# Fitting a minibinder to an archaeal adenylate kinase

A surface that mixes glutamates with exposed hydrophobic side chains sets a binder two tasks: cover the greasy patches, and avoid stripping water from charged groups without offering them a partner. The site on this putative adenylate kinase from Archaea poses both, and adds a strand edge with backbone hydrogen bonds to satisfy. All structures and binding effects described here are computed predictions, not experimental measurements.

Target sequence: MVRYALTGTPGTGKTTISKLLDQKIIALSDYYKDSSEGKAGSGEWIIDIDKIKKNVFIAEDSILEGHFAHEFDNIDKIIVLRCDPRVLINRLKERGYSKEKVRENLEAEAIGTIYSESLERLDFTNIAQLDTSSNTVSESADILKEFMNGNIKLEEEIDYSERILEWY

Starting minibinder: MTPAERREARAMRRRQRLMARVVRRRARREGRDDEIEPQVELMLGVVARVFARRGASGFRARS

Here is the predicted structure of the unmutated complex.
């Protein structure tokens, strides 16, 4: 009876991988309109954290999927998807992101922001990381299924922080 | 500061400490010790900017 958060920066594969998993998926993006204070000039929703937390119910054996899913209460384990910024740049460009938006997401991934935020919520033994850089969506989903079934462990340390020095 | 703001500040400071170690290790490995402190200062600012975009008052997201 485990409640998972599946999180990661844009382009790491959260949504596509989640669609191949066996559990019920609760996608945070389904709640943005009803939990927003409006849109920013960029066209993004401005999400009211307290409101979205009240609107979202996390059932047992479900997966909360979203790039801030790790910020919710009632999460038993966090899965942080990671991606080498050298690979991630191409995924973000294919999404049609502006140069500035690509840079912002590459910086967030290189610094490991989501993993650091997750450590302020749960003990490290309840936080798993999966590098999606060299895997297909199918391969990553299969690994997560094996992990959630208890057949394998995901204890690899993933640190891309030296990548940021390539840009400065 | 709220508890959420304190958590985010701790997450940021943890990453600033890691980044300082990464910069110093790389500079020493490359024999560029005279560039360490300016580059550490630069990178701590980058970390702070990255965390500021995530802000405690709200999140920005695309459908």
């Amino acid at each position: 009876m485990v409640r998972y958060a599946l999180t990661g920066t844009p382009g790491t594969g959260k949504t596509t991988i989640s669609k191949l998993l066996d559990q019920k998926i609760i996608a945070l993006s389904d709640y943005y309109k009803d939990s927003s204070e409006g849109k920013a000039g960029s066209g993004e929703w401005i999400i009211d954290i307290d409101k979205i937390k009240k609107n979202v119910f996390i059932a047992e054996d479900s997966i909360l999927e979203g790039h801030f899913a790790h910020e919710f209460d009632n999460i038993d384990k966090i899965i942080v998807l990671r991606c080498d910024p050298r690979v991630l740049i191409n995924r973000l460009k294919e999404r049609g992101y502006s140069k500035e938006k690509v840079r912002e997401n590459l910086e967030a991934e290189a610094i490991g922001t989501i993993y650091s935020e997750s450590l302020e919520r749960l003990d490290f033994t309840n936080i798993a990381q999966l590098d999606t850089s060299s895997n297909t969506v199918s391969e990553s989903a299969d690994i997560l299924k094996e992990f959630m079934n208890g057949n394998i462990k995901l204890e690899e340390e993933i640190d891309y922080s030296e990548r940021i020095l390539e840009w400065y | 500061m709220t508890p959420a703001e304190r958590r985010e500040a701790r997450a940021m400071r943890r990453r600033q400490r890691l980044m300082a170690r990464v910069v110093r290790r790389r500079a020493r490995r490359e024999g560029r010790d005279d560039e360490i402190e300016p580059q550490v200062e630069l990178m701590l600012g980058v970390v702070a900017r990255v965390f500021a975009r995530r802000g405690a008052s709200g999140f920005r997201a695309r459908s």

The 63-residue binder meets the target with two helices and a short strand. Its arginines form salt bridges with target Glu107, Glu117, Glu120 and Glu162, its methionines and valines cover target Ile111, Ile164, Leu165 and Tyr168, and its strand pairs with target Trp45 and Ile47. Each candidate mutates the running best, initially this starting binder.

1. Met43Phe comes first, and predicted affinity for the target is about maintained. The methionine, on the second helix, rests against target Ile164, Leu165 and Tyr168. Phenylalanine keeps the first two and trades Tyr168 for target Ser161. The patch seems to accept either hydrophobic shape, and with no clear gain, methionine stays.

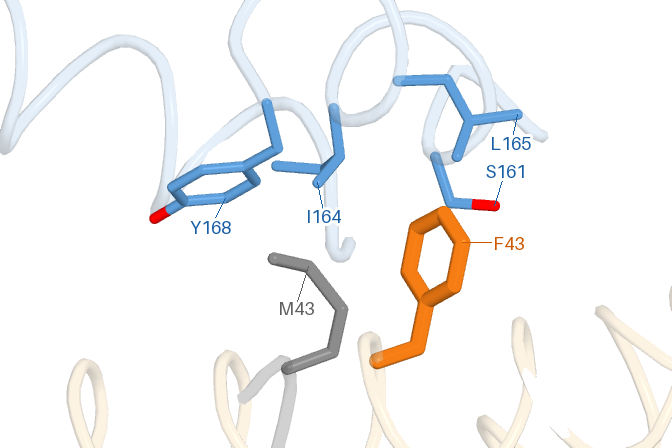
Met43Phe beside target Ser161, Ile164, Leu165 and Tyr168, with the old side chain gray, the new one orange and target residues blue. Throughout, dashed lines are the polar contacts of just the one model drawn; the description keeps to bonds found in a majority of the models.

2. The model says Arg14Phe + Met43Trp + Phe51Tyr greatly weakens the interface. The original residues touch target Leu119 and Glu120, the patch around Ile164, and Thr113, respectively. The candidate cannot be placed reliably, so its contacts are unknown. Crowding or the lost charge at position 14 could matter, but no single mutation can be blamed.

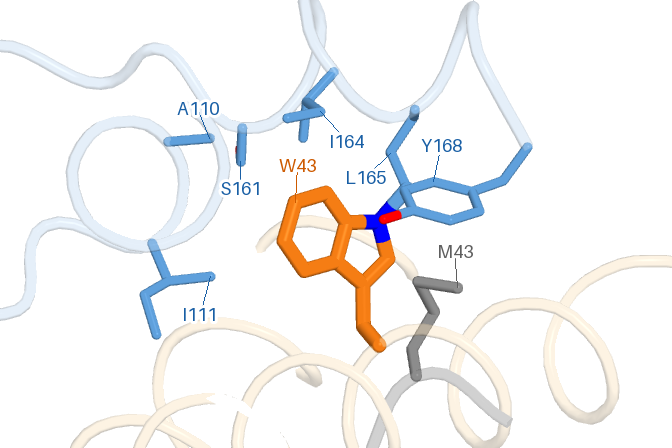
Met43Trp with target Ile111, Ile164, Leu165 and Tyr168.

3. Against the running best, Glu8Leu + Arg29Ile + Phe51Trp likely loses on predicted binding. Binder Leu8 removes a negative charge near target Glu71 and Glu117, and Trp51 spreads beyond target Thr113 to Ile111, Ser116 and Glu117, hydrogen bonding to the last. However, binder Ile29 gives up the salt bridge to target Glu162, and binder Arg15 loses target Gly112. Those losses may outweigh the gains.

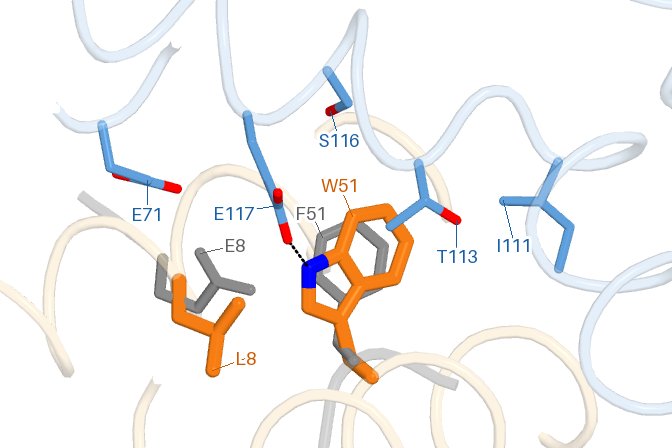
Phe51Trp and Glu8Leu with target Glu71, Ile111, Thr113, Ser116 and Glu117.

4. With Glu8Arg + Arg26Ile + Arg29His, predicted affinity worsens sharply. Reversing the charge at binder position 8 looks sensible beside target Glu71 and Glu117, but the other mutations remove the arginines that pair with target Glu162. The model settles on no dependable arrangement, so the cause remains open.

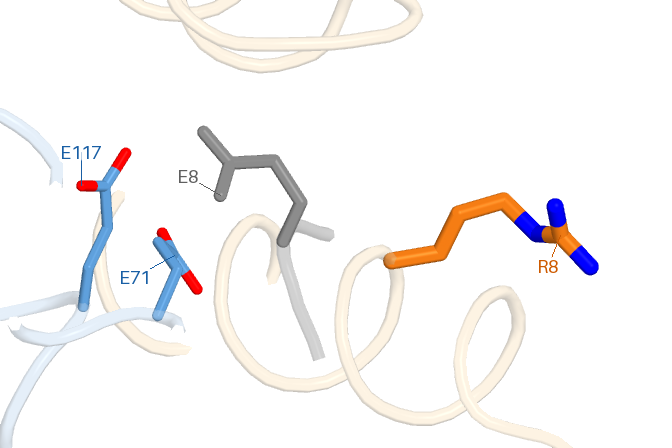
Glu8Arg, laid onto the earlier design's pose, near target Glu71 and Glu117.

5. The model says Arg15Tyr weakens the interface severely. This first-helix arginine lies against target Ile111, Gly112 and Ser116 and hydrogen bonds to the backbone of the first two. A rigid ring may fit poorly so close to the target's main chain, though there is no trustworthy pose to confirm that.

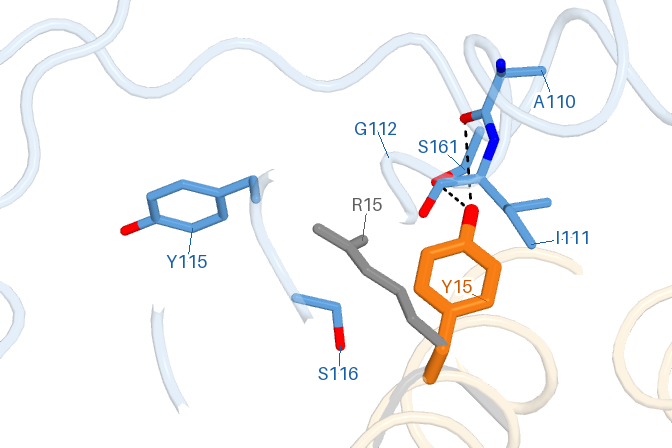
Arg15Tyr with target Ile111, Gly112, Tyr115 and Ser116.

6. Against the running best, Arg14Lys is expected to lose on binding. Lysine preserves the salt bridge to target Glu120 but no longer leans on Leu119, and nearby binder Ala11 loses its backbone hydrogen bond to target Ser116. Charge alone is apparently insufficient here, and covering the leucine may matter more.

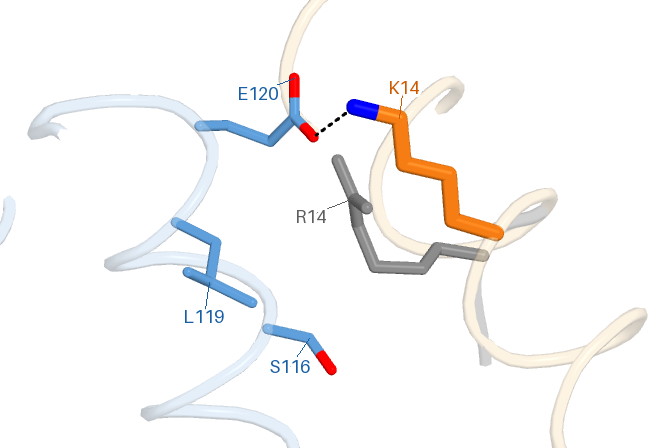
Arg14Lys with target Ser116, Leu119 and Glu120.

7. Next is Arg53His, and computed affinity falls steeply. From the second helix, arginine touches target Glu104 and forms a salt bridge with Glu107. Histidine keeps the touch and loses the bridge. Shorter and mostly uncharged at neutral pH, it is probably a poor partner for this acidic stretch.

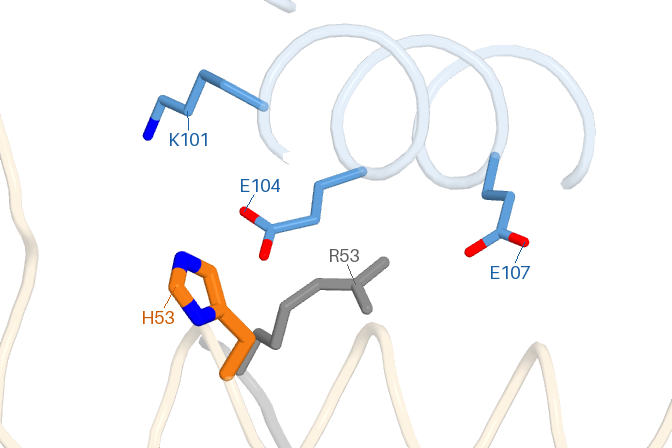
Arg53His with target Lys101, Glu104 and Glu107.

8. In the model, Arg54Lys greatly weakens the interface. Lysine retains the salt bridge to target Glu117 and even adds one to Glu71, but gives up arginine's contact with Thr113. Binder Arg15 also loses packing against target Gly112 and Ser116. A broad, flat side chain may fit better here, although the contacts hardly explain so large a drop.

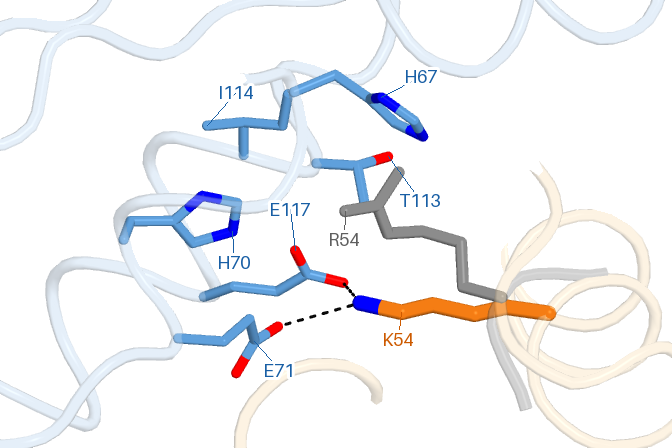
Arg54Lys with target Glu71, Thr113, Ile114 and Glu117.

9. Against the running best, Arg10Tyr likely loses heavily on predicted binding. The first-helix arginine both rests on target Glu120 and pairs with its charge, whereas tyrosine finds no lasting contact. Binder Arg7 slips off the same glutamate, suggesting that the salt bridge helps hold this end of the helix in place.

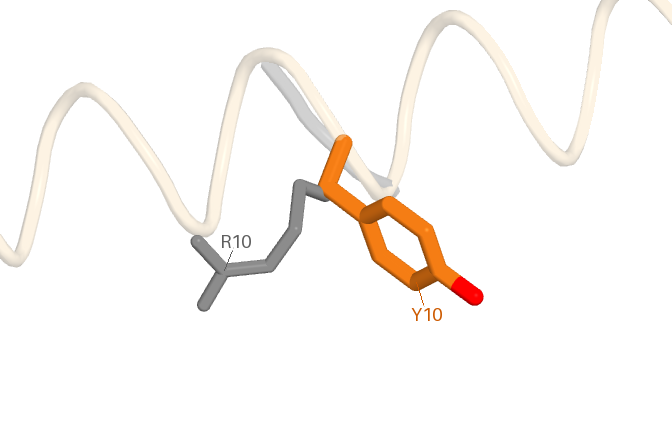
Arg10Tyr, with the old binder laid onto the new pose and no target residue near enough to draw.

10. With Arg15Asp, predicted affinity improves. Aspartate gives up the hydrogen bonds to the target backbone, stays against Ile111 and makes a hydrogen bond to Ser116. Elsewhere, binder Arg53 gains a salt bridge to target Glu104, while binder Arg14 and Arg26 lose theirs. A compact polar residue may suit this spot better than arginine or tyrosine. This candidate becomes the running best.

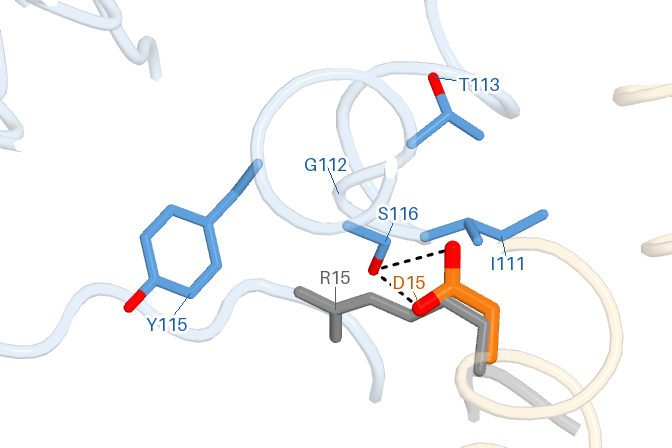
Arg15Asp with target Ile111, Gly112 and Ser116.

11. The model says Glu8Asp + Arg14Tyr + Arg26Gln leaves the interface about as strong. Binder Asp8 still faces like charges at target Glu71 and Glu117, Tyr14 still covers target Ser116 and Leu119, and Gln26 still meets target Leu165. Neither replaced arginine has a salt bridge in the running best, which may explain the tolerance. These mutations are not kept.

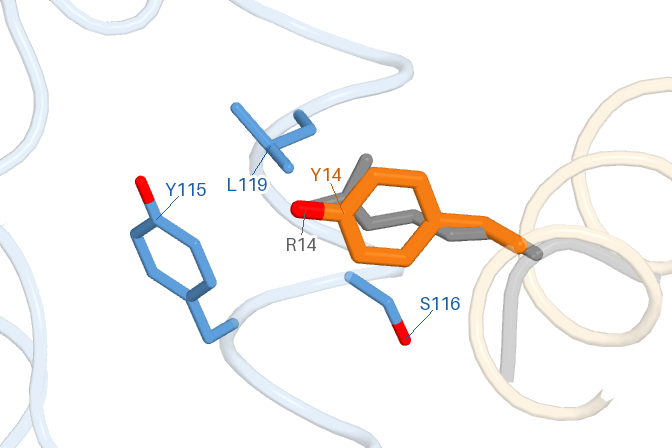
Arg14Tyr with target Tyr115, Ser116 and Leu119.

12. Against the running best, Ala4Arg + Phe59Val + Ser63Asp likely wins on predicted binding. Binder Arg4 forms a salt bridge with target Glu71, where alanine had no stable contact. On the binder strand, Val59 loses phenylalanine's contact with that glutamate but keeps the backbone hydrogen bond to target Ile47 and the packing on target Ile49 and Phe68. Binder Asp63 only grazes the surface, while its neighbor Arg62 gains target Arg95 and Tyr97. The credit cannot be divided, and all three mutations join Asp15 in the running best.

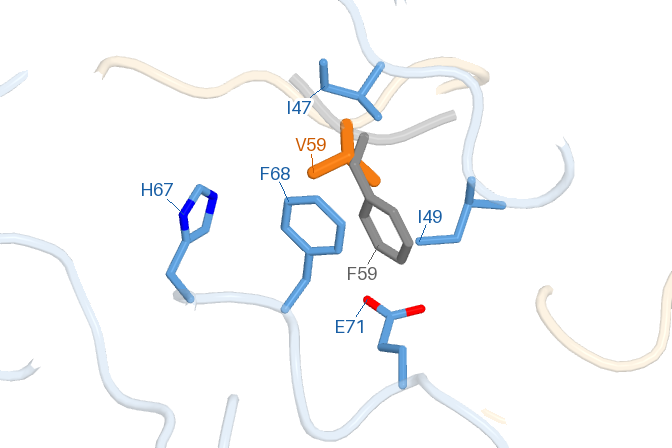
Phe59Val with target Ile47, Ile49, Phe68 and Glu71.

13. For Asp15Gln, computed affinity is roughly maintained. Glutamine keeps the hydrogen bond to target Ser116 and adds one to the backbone of Ile111, while binder Arg14 regains its salt bridge to target Glu120. The tie suggests that position 15 needs modest size and polarity more than a negative charge. Aspartate stays.

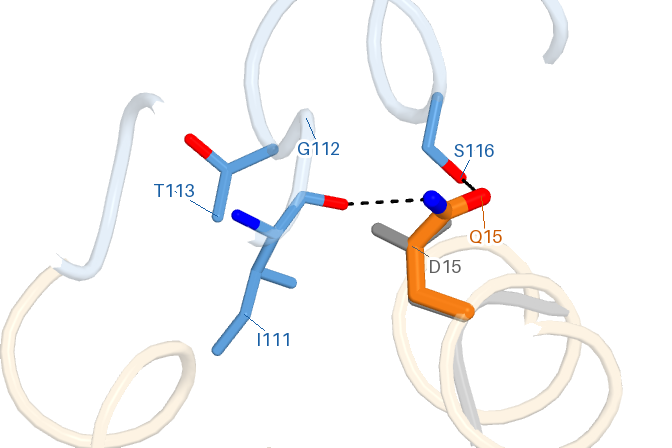
Asp15Gln with target Ile111, Gly112, Thr113 and Ser116.

14. According to the model, Asp15Gln + Arg54Trp + Gly58Arg leaves interface strength essentially intact. Binder Gln15 behaves as before. Trp54 drops the salt bridge to target Glu117 but keeps Thr113 and reaches target Thr9, Pro10, His67, Ala108 and Ile114. In the binder loop, Arg58 replaces a barely engaged glycine and pairs with target Glu71 and Glu117, as binder Arg4 loses its bridge. The new residues may share Arg54's packing and charge roles. The running best is unchanged.

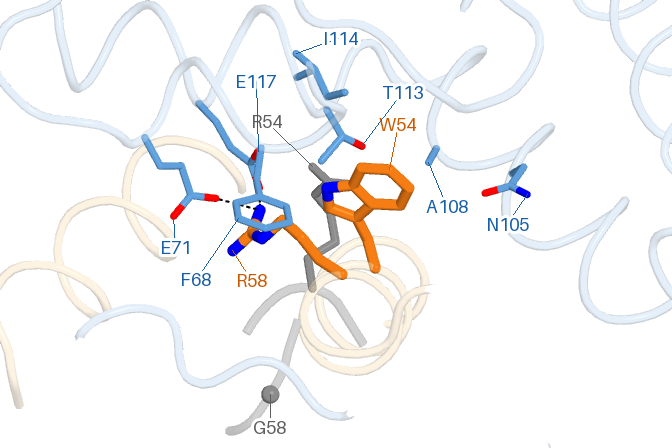
Arg54Trp and Gly58Arg with target Glu71, Ala108, Thr113, Ile114 and Glu117.

15. Compared with the running best, Phe51Asn is predicted to lose by a wide margin. The second-helix phenylalanine sits on target Thr113, while the smaller, polar asparagine holds no consistent contact. Binder Arg4 and Arg7 also lose target Glu71 and Glu120, respectively, so the ring may help seat the first helix too.

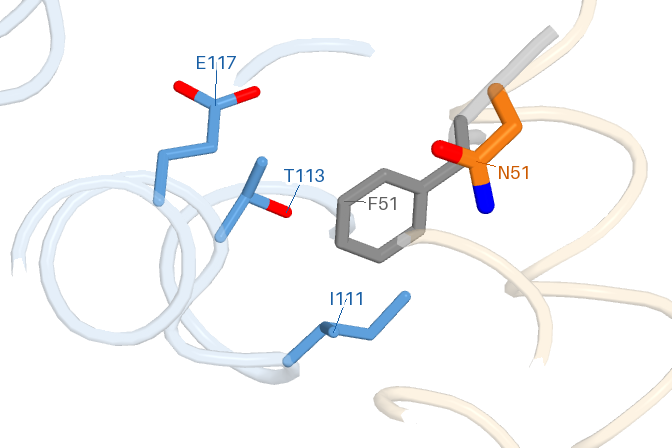
Phe51Asn with target Ile111, Thr113 and Glu117.

16. With Leu18Gln + Leu42Ile + Arg60Ser, predicted affinity worsens. Binder Gln18 gains a hydrogen bond to target Asp159, and Ile42 settles onto target Tyr168, which leucine only brushed. On the strand, Ser60 keeps target Glu44 and the backbone hydrogen bond to His67 but loses target Ala40. Removing a long, positive side chain beside a glutamate could be the cost, but this candidate does not isolate it.

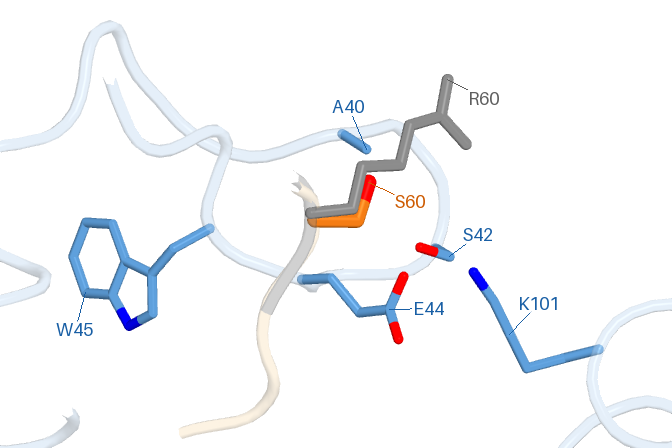
Arg60Ser with target Ala40, Ser42, Glu44 and Trp45.

17. The model says Arg62Asp leaves the interface about as strong as before. In the binder's tail, arginine hydrogen bonds to the backbone of target Arg95 and lies against Tyr97. Aspartate instead hydrogen bonds to Tyr97 and pairs with target Lys101, but sits near the like charge of target Glu44. The effects plausibly cancel, and arginine stays.

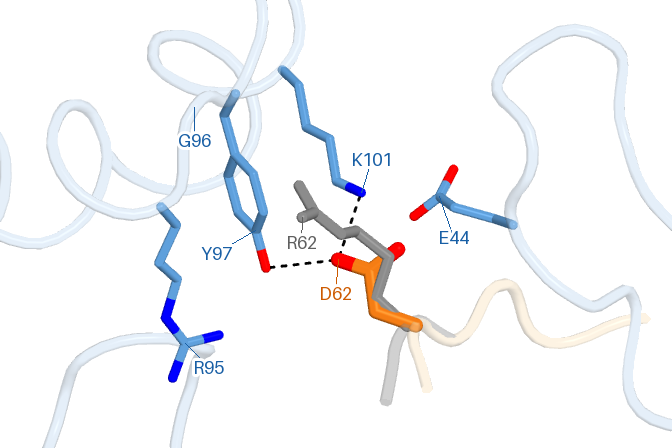
Arg62Asp with target Glu44, Arg95, Tyr97 and Lys101.

The best design overall is candidate 12, which carries Ala4Arg + Arg15Asp + Phe59Val + Ser63Asp. It is predicted to bind far better than the start, and its interface is modelled with confidence.

Final sequence: MTPRERREARAMRRDQRLMARVVRRRARREGRDDEIEPQVELMLGVVARVFARRGASGVRARD

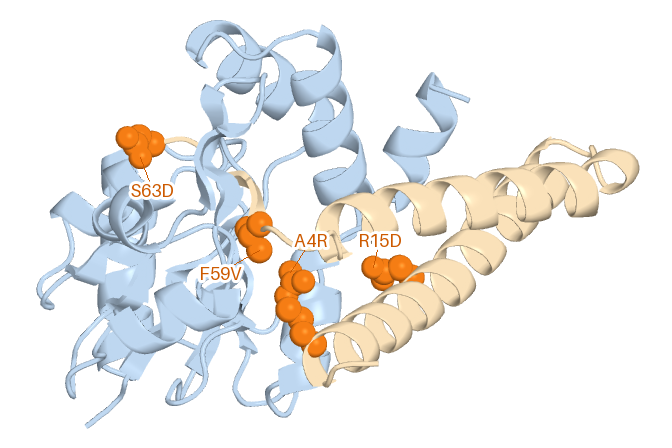
The whole final complex, with the target pale blue, the binder pale orange and the side chains that differ from the start as orange spheres.

For this target, the predictions favor arginines aimed at particular glutamates: binder Arg10 at target Glu120, Arg53 at Glu104 and Glu107, and Arg54 at Glu117. Each suffers badly under the single substitution tried, although tryptophan at 54 is tolerated in a candidate that also has arginine at 58. Binder Arg4, facing target Glu71, is favored as part of a group.

Between the charges, the predictions favor phenylalanine at binder position 51 against target Thr113, methionine or phenylalanine at 43 over target Ile164 and Leu165, and a side chain at 14 that covers target Leu119. Position 15 does best with aspartate or glutamine hydrogen bonding to target Ser116. The best design also retains the strand pairing with target Trp45 and Ile47, where valine at 59 appears sufficient, and the tail accepts either charge at 62.

The changes to avoid, on these predictions, are tyrosine at binder position 10 or 15, histidine at 53, asparagine at 51, and lysine at 14 or 54, where preserving the charge does not preserve the fit.